An arginine, the one with which SH2 domains ordinarily grip phosphotyrosine, marked this site on SH2 domain-containing protein 2A from Passeriformes. All structures and outcomes below were computed, and no affinity was measured.

Target: MDDERPLFSTFKPLGFWPAPASPSLPEDEERVALRARTRLWFEQTQAQRLGPEGELPSWFHGFISRREAEELLQDQPLGCFLVRFSESTVGFVLSYRGRDRCRHFVLDQQPDGRYVILGERSAHAELAQLLQHHSTAPVSPYQEFLTMPLPCTRVVLSPELELDDPVYSSSTRRDLQAENVYEQLPGDCS

Starting minibinder, 65 residues: QEEDDEVAEAYSDEMFEQMIDRIAEKNLEQMPGLSPKQRKRYKKEFLKFHRKNRKEFLRELDRNQ

The two are predicted to dock like this:
């Protein structure tokens, strides 16, 4: 049962991210599926380790778009940063205010659990350590530094419906409503 | 287009090779059900394609991160 056709027929040469697992899905359904996979991955493997006692750090913004990140950062000082989910793959993206424009880098997690900016060698046990490291070591391609976190006004962890109130900032985070503690998944992945 | 060329020039050969190799592996992790033969073929084709299209890869990476 080695059917290679779905691999080649759905593989797009331009995309460096994989084709959808189900070929011919409408684009909106692909986006929903990616967000659902990202949320599951986050709850199963990441949420407990981003900050002390399972609290989400203030620099973590969850499901905001690249454009939204740019809007938040455009008026901030150079090096102001946040971490969000990728819109293109399951994973985190570091976004920061660069000298000429906002920059965005996928944060890779190596098999041993350490975090690294994709393409760099400096790996760190915790995301906060990676961020702190880059306050004194430049982000390589553009030789820029991280300076300060952008505090999250509202963490978006629901992939389907985040429809309304951006004014709930720290209280929404502190409440960490069921969304943050929603990771009561069985501990079967490592 | 000056920005696109600037992006392509910012990455060293070593960074580029590490990125395409790692992205290929990450993509394979998200595709359960492939045979070992299919996985090797995917990675070979992925690396071959992006080595041949390095500038486009780096521009696309920058746009999609």
């Amino acid at each position: 049962m080695d059917d290679e056709r779905p691999l080649f027929s759905t593989f797009k040469p331009l995309g460096f991210w994989p084709a959808p697992a189900s070929p011919s899905l409408p684009e909106d359904e692909e986006r929903v599926a990616l967000r659902a996979r990202t949320r599951l991955w986050f709850e199963q493997t990441q949420a407990q380790r981003l900050g002390p006692e399972g609290e989400l750090p203030s620099w973590f913004h969850g499901f905001i778009s690249r454009r939204e990140a740019e809007e938040l950062l455009q008026d901030q000082p150079l090096g102001c940063f946040l971490v969000r989910f990728s819109e293109s793959t399951v994973g985190f993206v570091l976004s920061y205010r660069g000298r000429d424009r906002c920059r965005h880098f996928v944060l890779d997690q190596q098999p041993d659990g350490r975090y690294v900016i994709l393409g760099e060698r400096s790996a760190h046990a915790e995301l906060a350590q990676l961020l702190q490291h880059h306050s004194t070591a430049p982000v390589s391609p553009y030789q820029e530094f991280l300076t300060m976190p952008l505090p999250c006004t509202r963490v978006v962890l629901s992939p389907e419906l985040e429809l309304d109130d951006p004014v709930y900032s720290s209280s929404t985070r502190r409440d960490l409503q069921a969304e943050n503690v929603y990771e009561q998944l069985p501990g079967d992945c490592s | 287009q000056e920005e696109d060329d600037e992006v392509a020039e910012a990455y060293s050969d070593e960074m580029f090779e590490q990125m395409i190799d790692r992205i290929a592996e990450k993509n394979l992790e998200q595709m359960p059900g492939l045979s070992p033969k299919q996985r090797k073929r995917y990675k070979k084709e992925f690396l071959k394609f992006h080595r041949k299209n390095r500038k486009e890869f780096l521009r696309e990476l920058d746009r999609n991160q």

The binder's last residue, Q65, hydrogen bonded through its backbone to that arginine, target R84. Binder helix 1 lay against target P141 and Y142, helix 2 ran past target D108 and L118, and helices 3 and 4 met target F16. Each mutant was built on and compared with the reference, the best design so far. Substitutions always refer to the binder.

The first mutant carried L61D in helix 4, where leucine had packed against target F16. Swapped into the reference, it was predicted to impair binding severely. No reliable pose emerged, so its contacts were unknown. A carboxylate was probably a poor replacement for a hydrocarbon beside an aromatic ring.

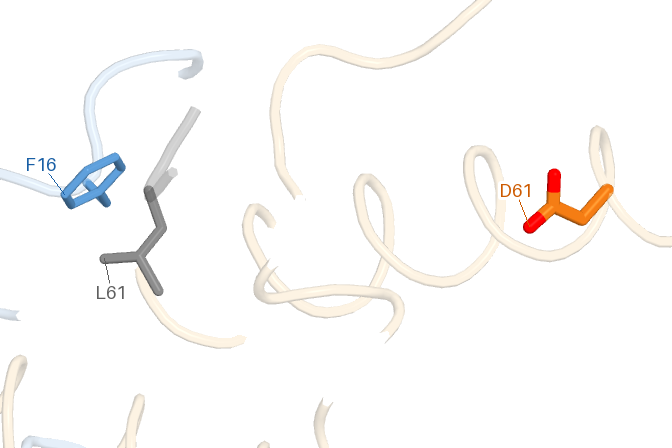
L61D laid onto the earlier design's pose near target F16, with the old side chain gray, the new one orange and target residues blue. The close-ups each come from a single predicted structure, whose polar contacts are dashed; some don't hold up in repeat predictions, and the text doesn't count them.

Y42L in helix 3 came with E60S in helix 4. Y42 had grazed target L7, and E60 had rested on target F16. The pair had little effect on predicted binding. L42 packed against target L7 and F8, while S60 found no steady partner. The pose shifted, bringing binder N27 and M31 onto target P13 and F11, respectively, but costing binder Q65 some contacts. Gains and losses may have cancelled.

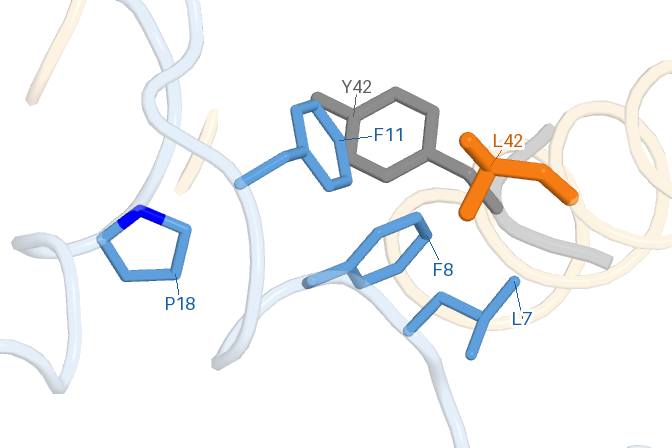
Y42L with target L7, F8, F11 and P18.

R41N and Q65E followed. R41, in helix 3, had touched target E4, while Q65 had engaged target R66, R84 and the H104 to V106 strand. The takeaway was that predicted binding held about steady. In a shifted pose, N41 only brushed target P6. E65 kept the backbone bond to target R84 and hydrogen bonded to target S86 and S88, apparently trading one polar arrangement for a comparable one.

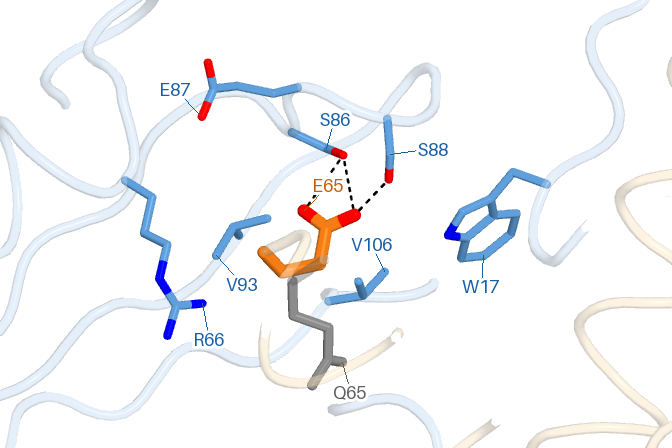
Q65E with target R66, S86, S88, V93 and V106.

The next mutant combined S12T, Q18Y and L61Y. Loop residue S12 had no steady partner, Q18 in helix 2 skimmed target G119 to R121, and L61 lay on target F16. In predicted binding, this set outperformed the reference, and all three substitutions were kept. T12 still made no steady contact. Y18 packed on target L118 and G119 and hydrogen bonded to target D108 and Q110. Y61 packed against target L14, F105 and V106, bonding to the V106 backbone. Tyrosine's ring and hydroxyl plausibly suited these partly polar, partly nonpolar surfaces, though no substitution was tested alone.

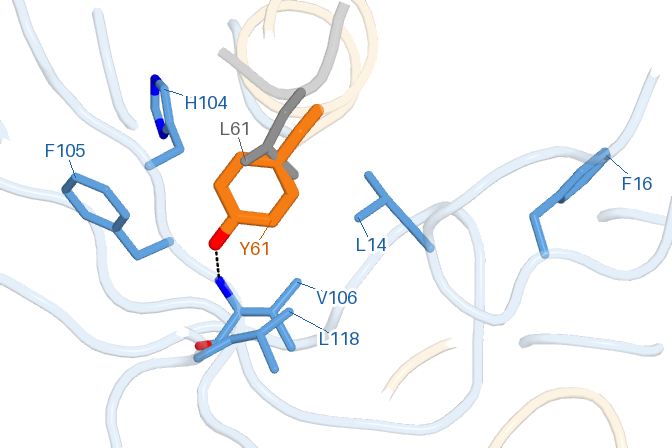
L61Y with target L14, F16, F105 and V106.

M15Q replaced a helix 2 methionine that lay against target G119, S140 and P141. This mutant was expected to stick about as well as the reference and was not kept. Q15 hydrogen bonded to target S140, perhaps making up for the lost packing.

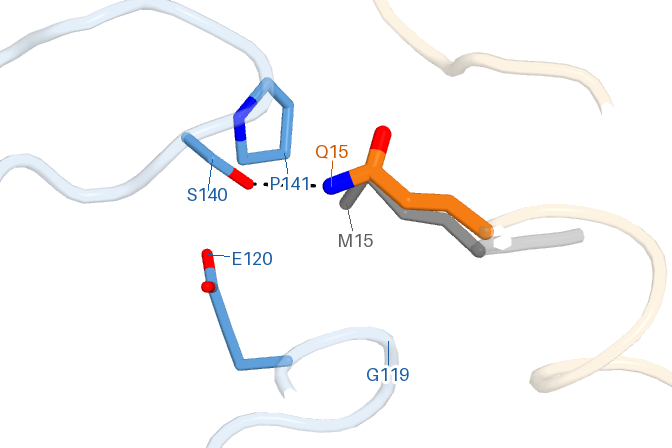
M15Q with target G119, S140 and P141.

Y18N and R22N both altered helix 2. Y18 had bonded to target D108 and Q110, while R22 had formed a salt bridge with target D108 and bonded to the Q109 backbone. Introduced together, they sharply impaired predicted binding. The pose moved, N18 bonded to target G119 and R121, and N22 retained only packing on target L118. Neither short, neutral side chain engaged D108, a likely source of the loss.

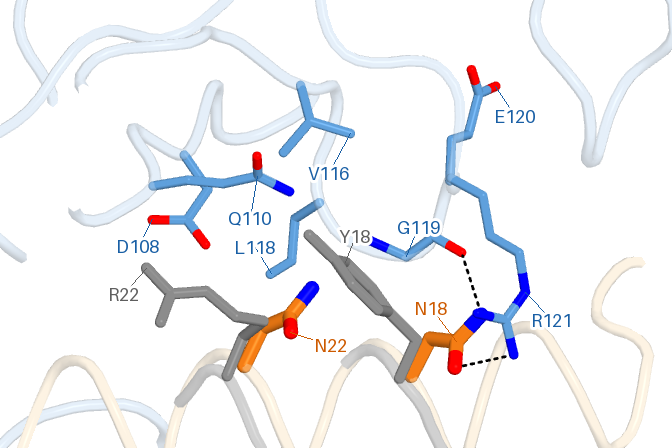
Y18N and R22N with target D108, Q110, L118, G119 and R121.

A10L enlarged a helix 1 alanine that sat against target P141 and Y142. It weakened predicted binding. Leucine touched the same residues, but the pose shifted and binder I23 met target W17. The contacts offered no clear explanation, although a bulkier side chain may have pushed the helix out of position.

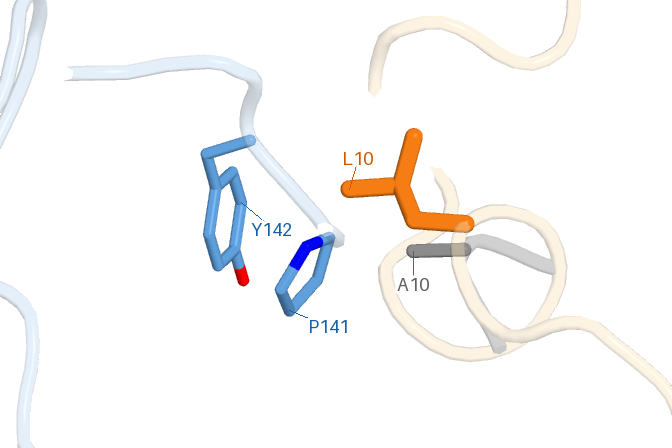
A10L with target P141 and Y142.

K26R changed a helix 2 lysine that formed a salt bridge with target D108. Here the takeaway was a large improvement in predicted binding, and the mutant became the reference. In a shifted pose, R26 kept the bridge and added packing against target W17. Arginine's broad, flat guanidinium group probably served the acid and the aromatic ring together better than lysine's amine could.

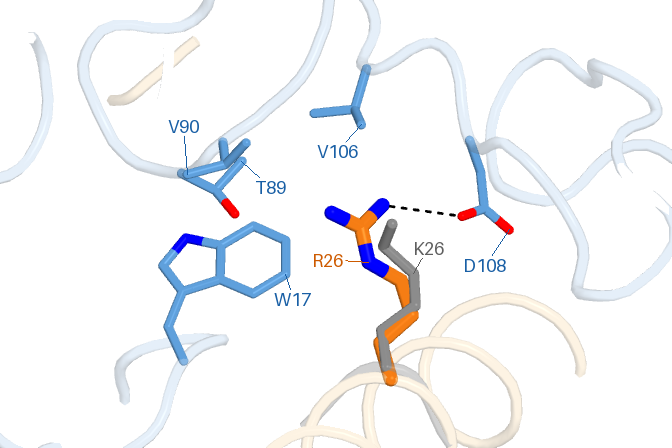
K26R with target W17, T89, V90 and D108.

Y18M, R22L and F49R came next. Y18 had packed on target G119, R22 had bridged to target D108, and F49 in helix 3 had packed on target L14. The set fell far below the reference in predicted binding. M18 lay against target G119 and R121, and R49 hardly reached target L14. L22 still touched target D108 and L118, but without the salt bridge or the bond to the Q109 backbone. Lost charge pairing was a plausible cause, as was the missing phenylalanine.

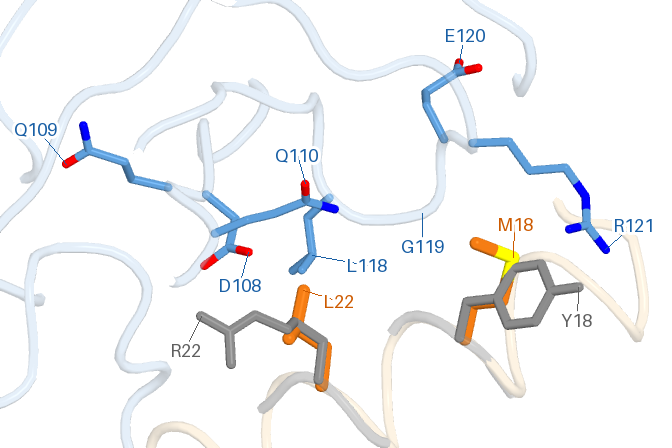
R22L and Y18M with target D108, Q109, L118, G119 and R121.

A10L was then made on the reference containing R26, where alanine still sat against target P141 and Y142. The mutant was predicted to stick far worse than the reference. L10 kept those partners, but binder M15 lost target P141, while binder D62 gained a hydrogen bond to target Y142. Both leucine mutants suggested that there was little spare room here.

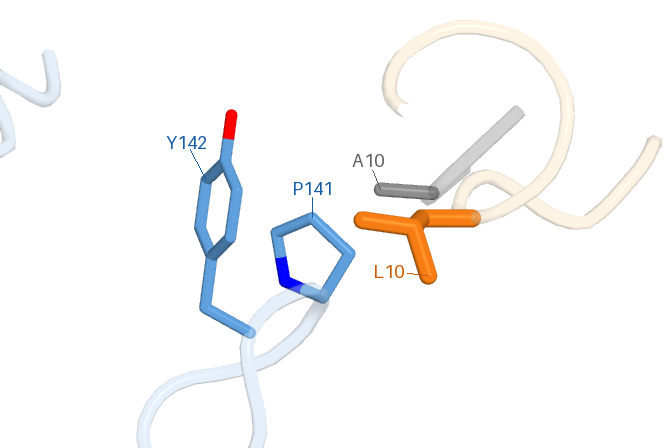
A10L with target P141 and Y142.

N27R replaced a helix 2 asparagine lying against target W17 and P18. Placed in the reference, it left predicted binding essentially unaltered. The pose shifted and R27 bonded to the backbone of target P18, apparently an even exchange for the packing.

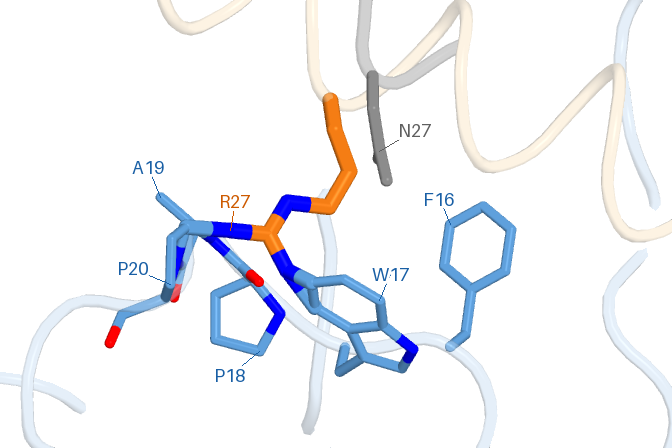
N27R with target W17 and P18.

R22T was paired with R63K. R22 had held target D108 and the Q109 backbone, while R63 in helix 4 had only grazed target R66. The pair greatly weakened predicted binding. K63 made a backbone hydrogen bond to target R66. T22 packed on target D108 and L118 but lost arginine's polar bonds. Since R63K preserved charge and lost no firm contact, R22T was the likelier cause.

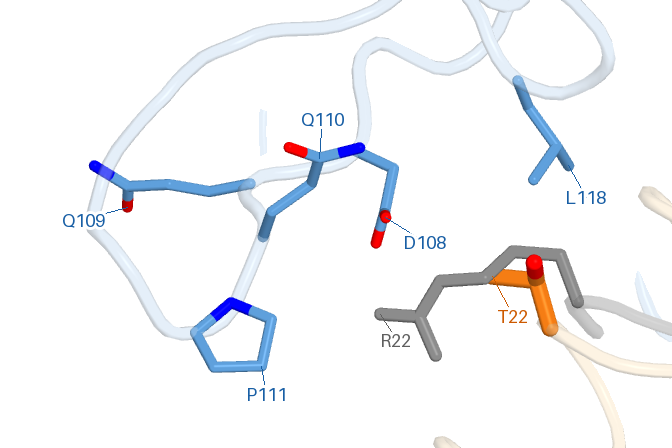
R22T with target D108, Q109 and L118.

E6R and E60W altered helices 1 and 4. E6 had bridged to target R103 while sitting near the like charge of target D100, and E60 had no steady partner in this reference. The takeaway was that predicted binding improved, and both were carried forward. R6 made no steady contact, whereas W60 packed against target F16 and W17. The added aromatic packing probably helped, though relief of repulsion at D100 could also have contributed.

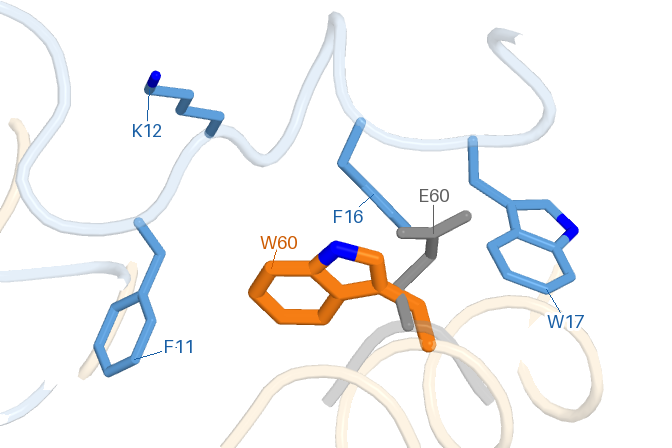
E60W with target F16 and W17.

Y18L and Q30E were both in helix 2. Y18 had bonded to target Q110 and covered target G119 to R121, while Q30 had no lasting contact. This set roughly matched the reference in predicted binding and was not kept. L18 packed on target G119 and R121, and E30 formed a salt bridge with target R37. Either tyrosine's hydrogen bond was dispensable or the new bridge offset its loss.

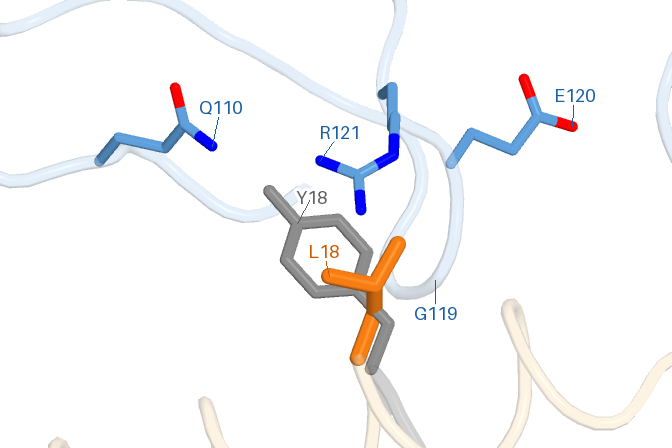
Y18L with target Q110, G119, E120 and R121.

M15L came with R26N. M15 had packed on target S140 and P141. In this reference, R26 had bridged to target D108 and bonded to target T89 and the V90 backbone. The mutant was expected to stick far less well than the reference. The pose shifted, L15 only skimmed target G119 and E120, and N26 kept just a hydrogen bond to target D108. Given the earlier results for M15Q and K26R, losing arginine's reach and charge seemed the larger factor, though M15L was not tested alone.

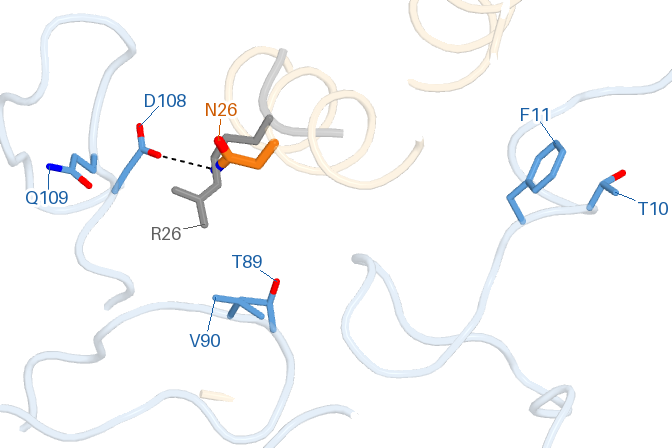
R26N with target T89, V90 and D108.

The best design overall carried E6R, S12T, Q18Y, K26R, E60W and L61Y. It had a confidently modelled interface and far better predicted binding than the start.

Final design: QEEDDRVAEAYTDEMFEYMIDRIAERNLEQMPGLSPKQRKRYKKEFLKFHRKNRKEFLRWYDRNQ

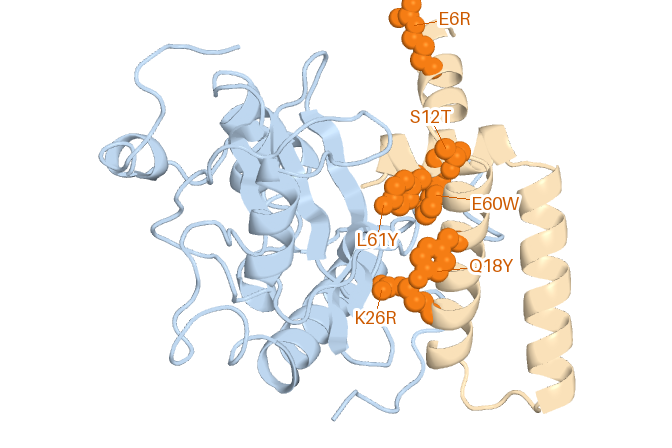
The final complex, with the target pale blue, the binder pale orange and side chains that differ from the start as orange spheres.

The predictions chiefly favored arginines at binder positions 22 and 26, both pairing with target D108. K26R was the only improvement isolated to one substitution, and every mutant that removed either arginine fared far worse, always alongside other changes. They also favored, as parts of combined sets, tryptophan at binder 60 against target F16 and W17, tyrosine at binder 61 against target F105 and V106, and tyrosine at binder 18 near target G119, where leucine was tolerated together with Q30E. Binder position 10 did best with a small alanine against target P141 and Y142, while positions 15, 27 and 65 accepted some polar alternatives. The predictions argued against bulk at binder 10, aspartate at binder 61, and shorter, uncharged side chains in place of the arginines facing target D108.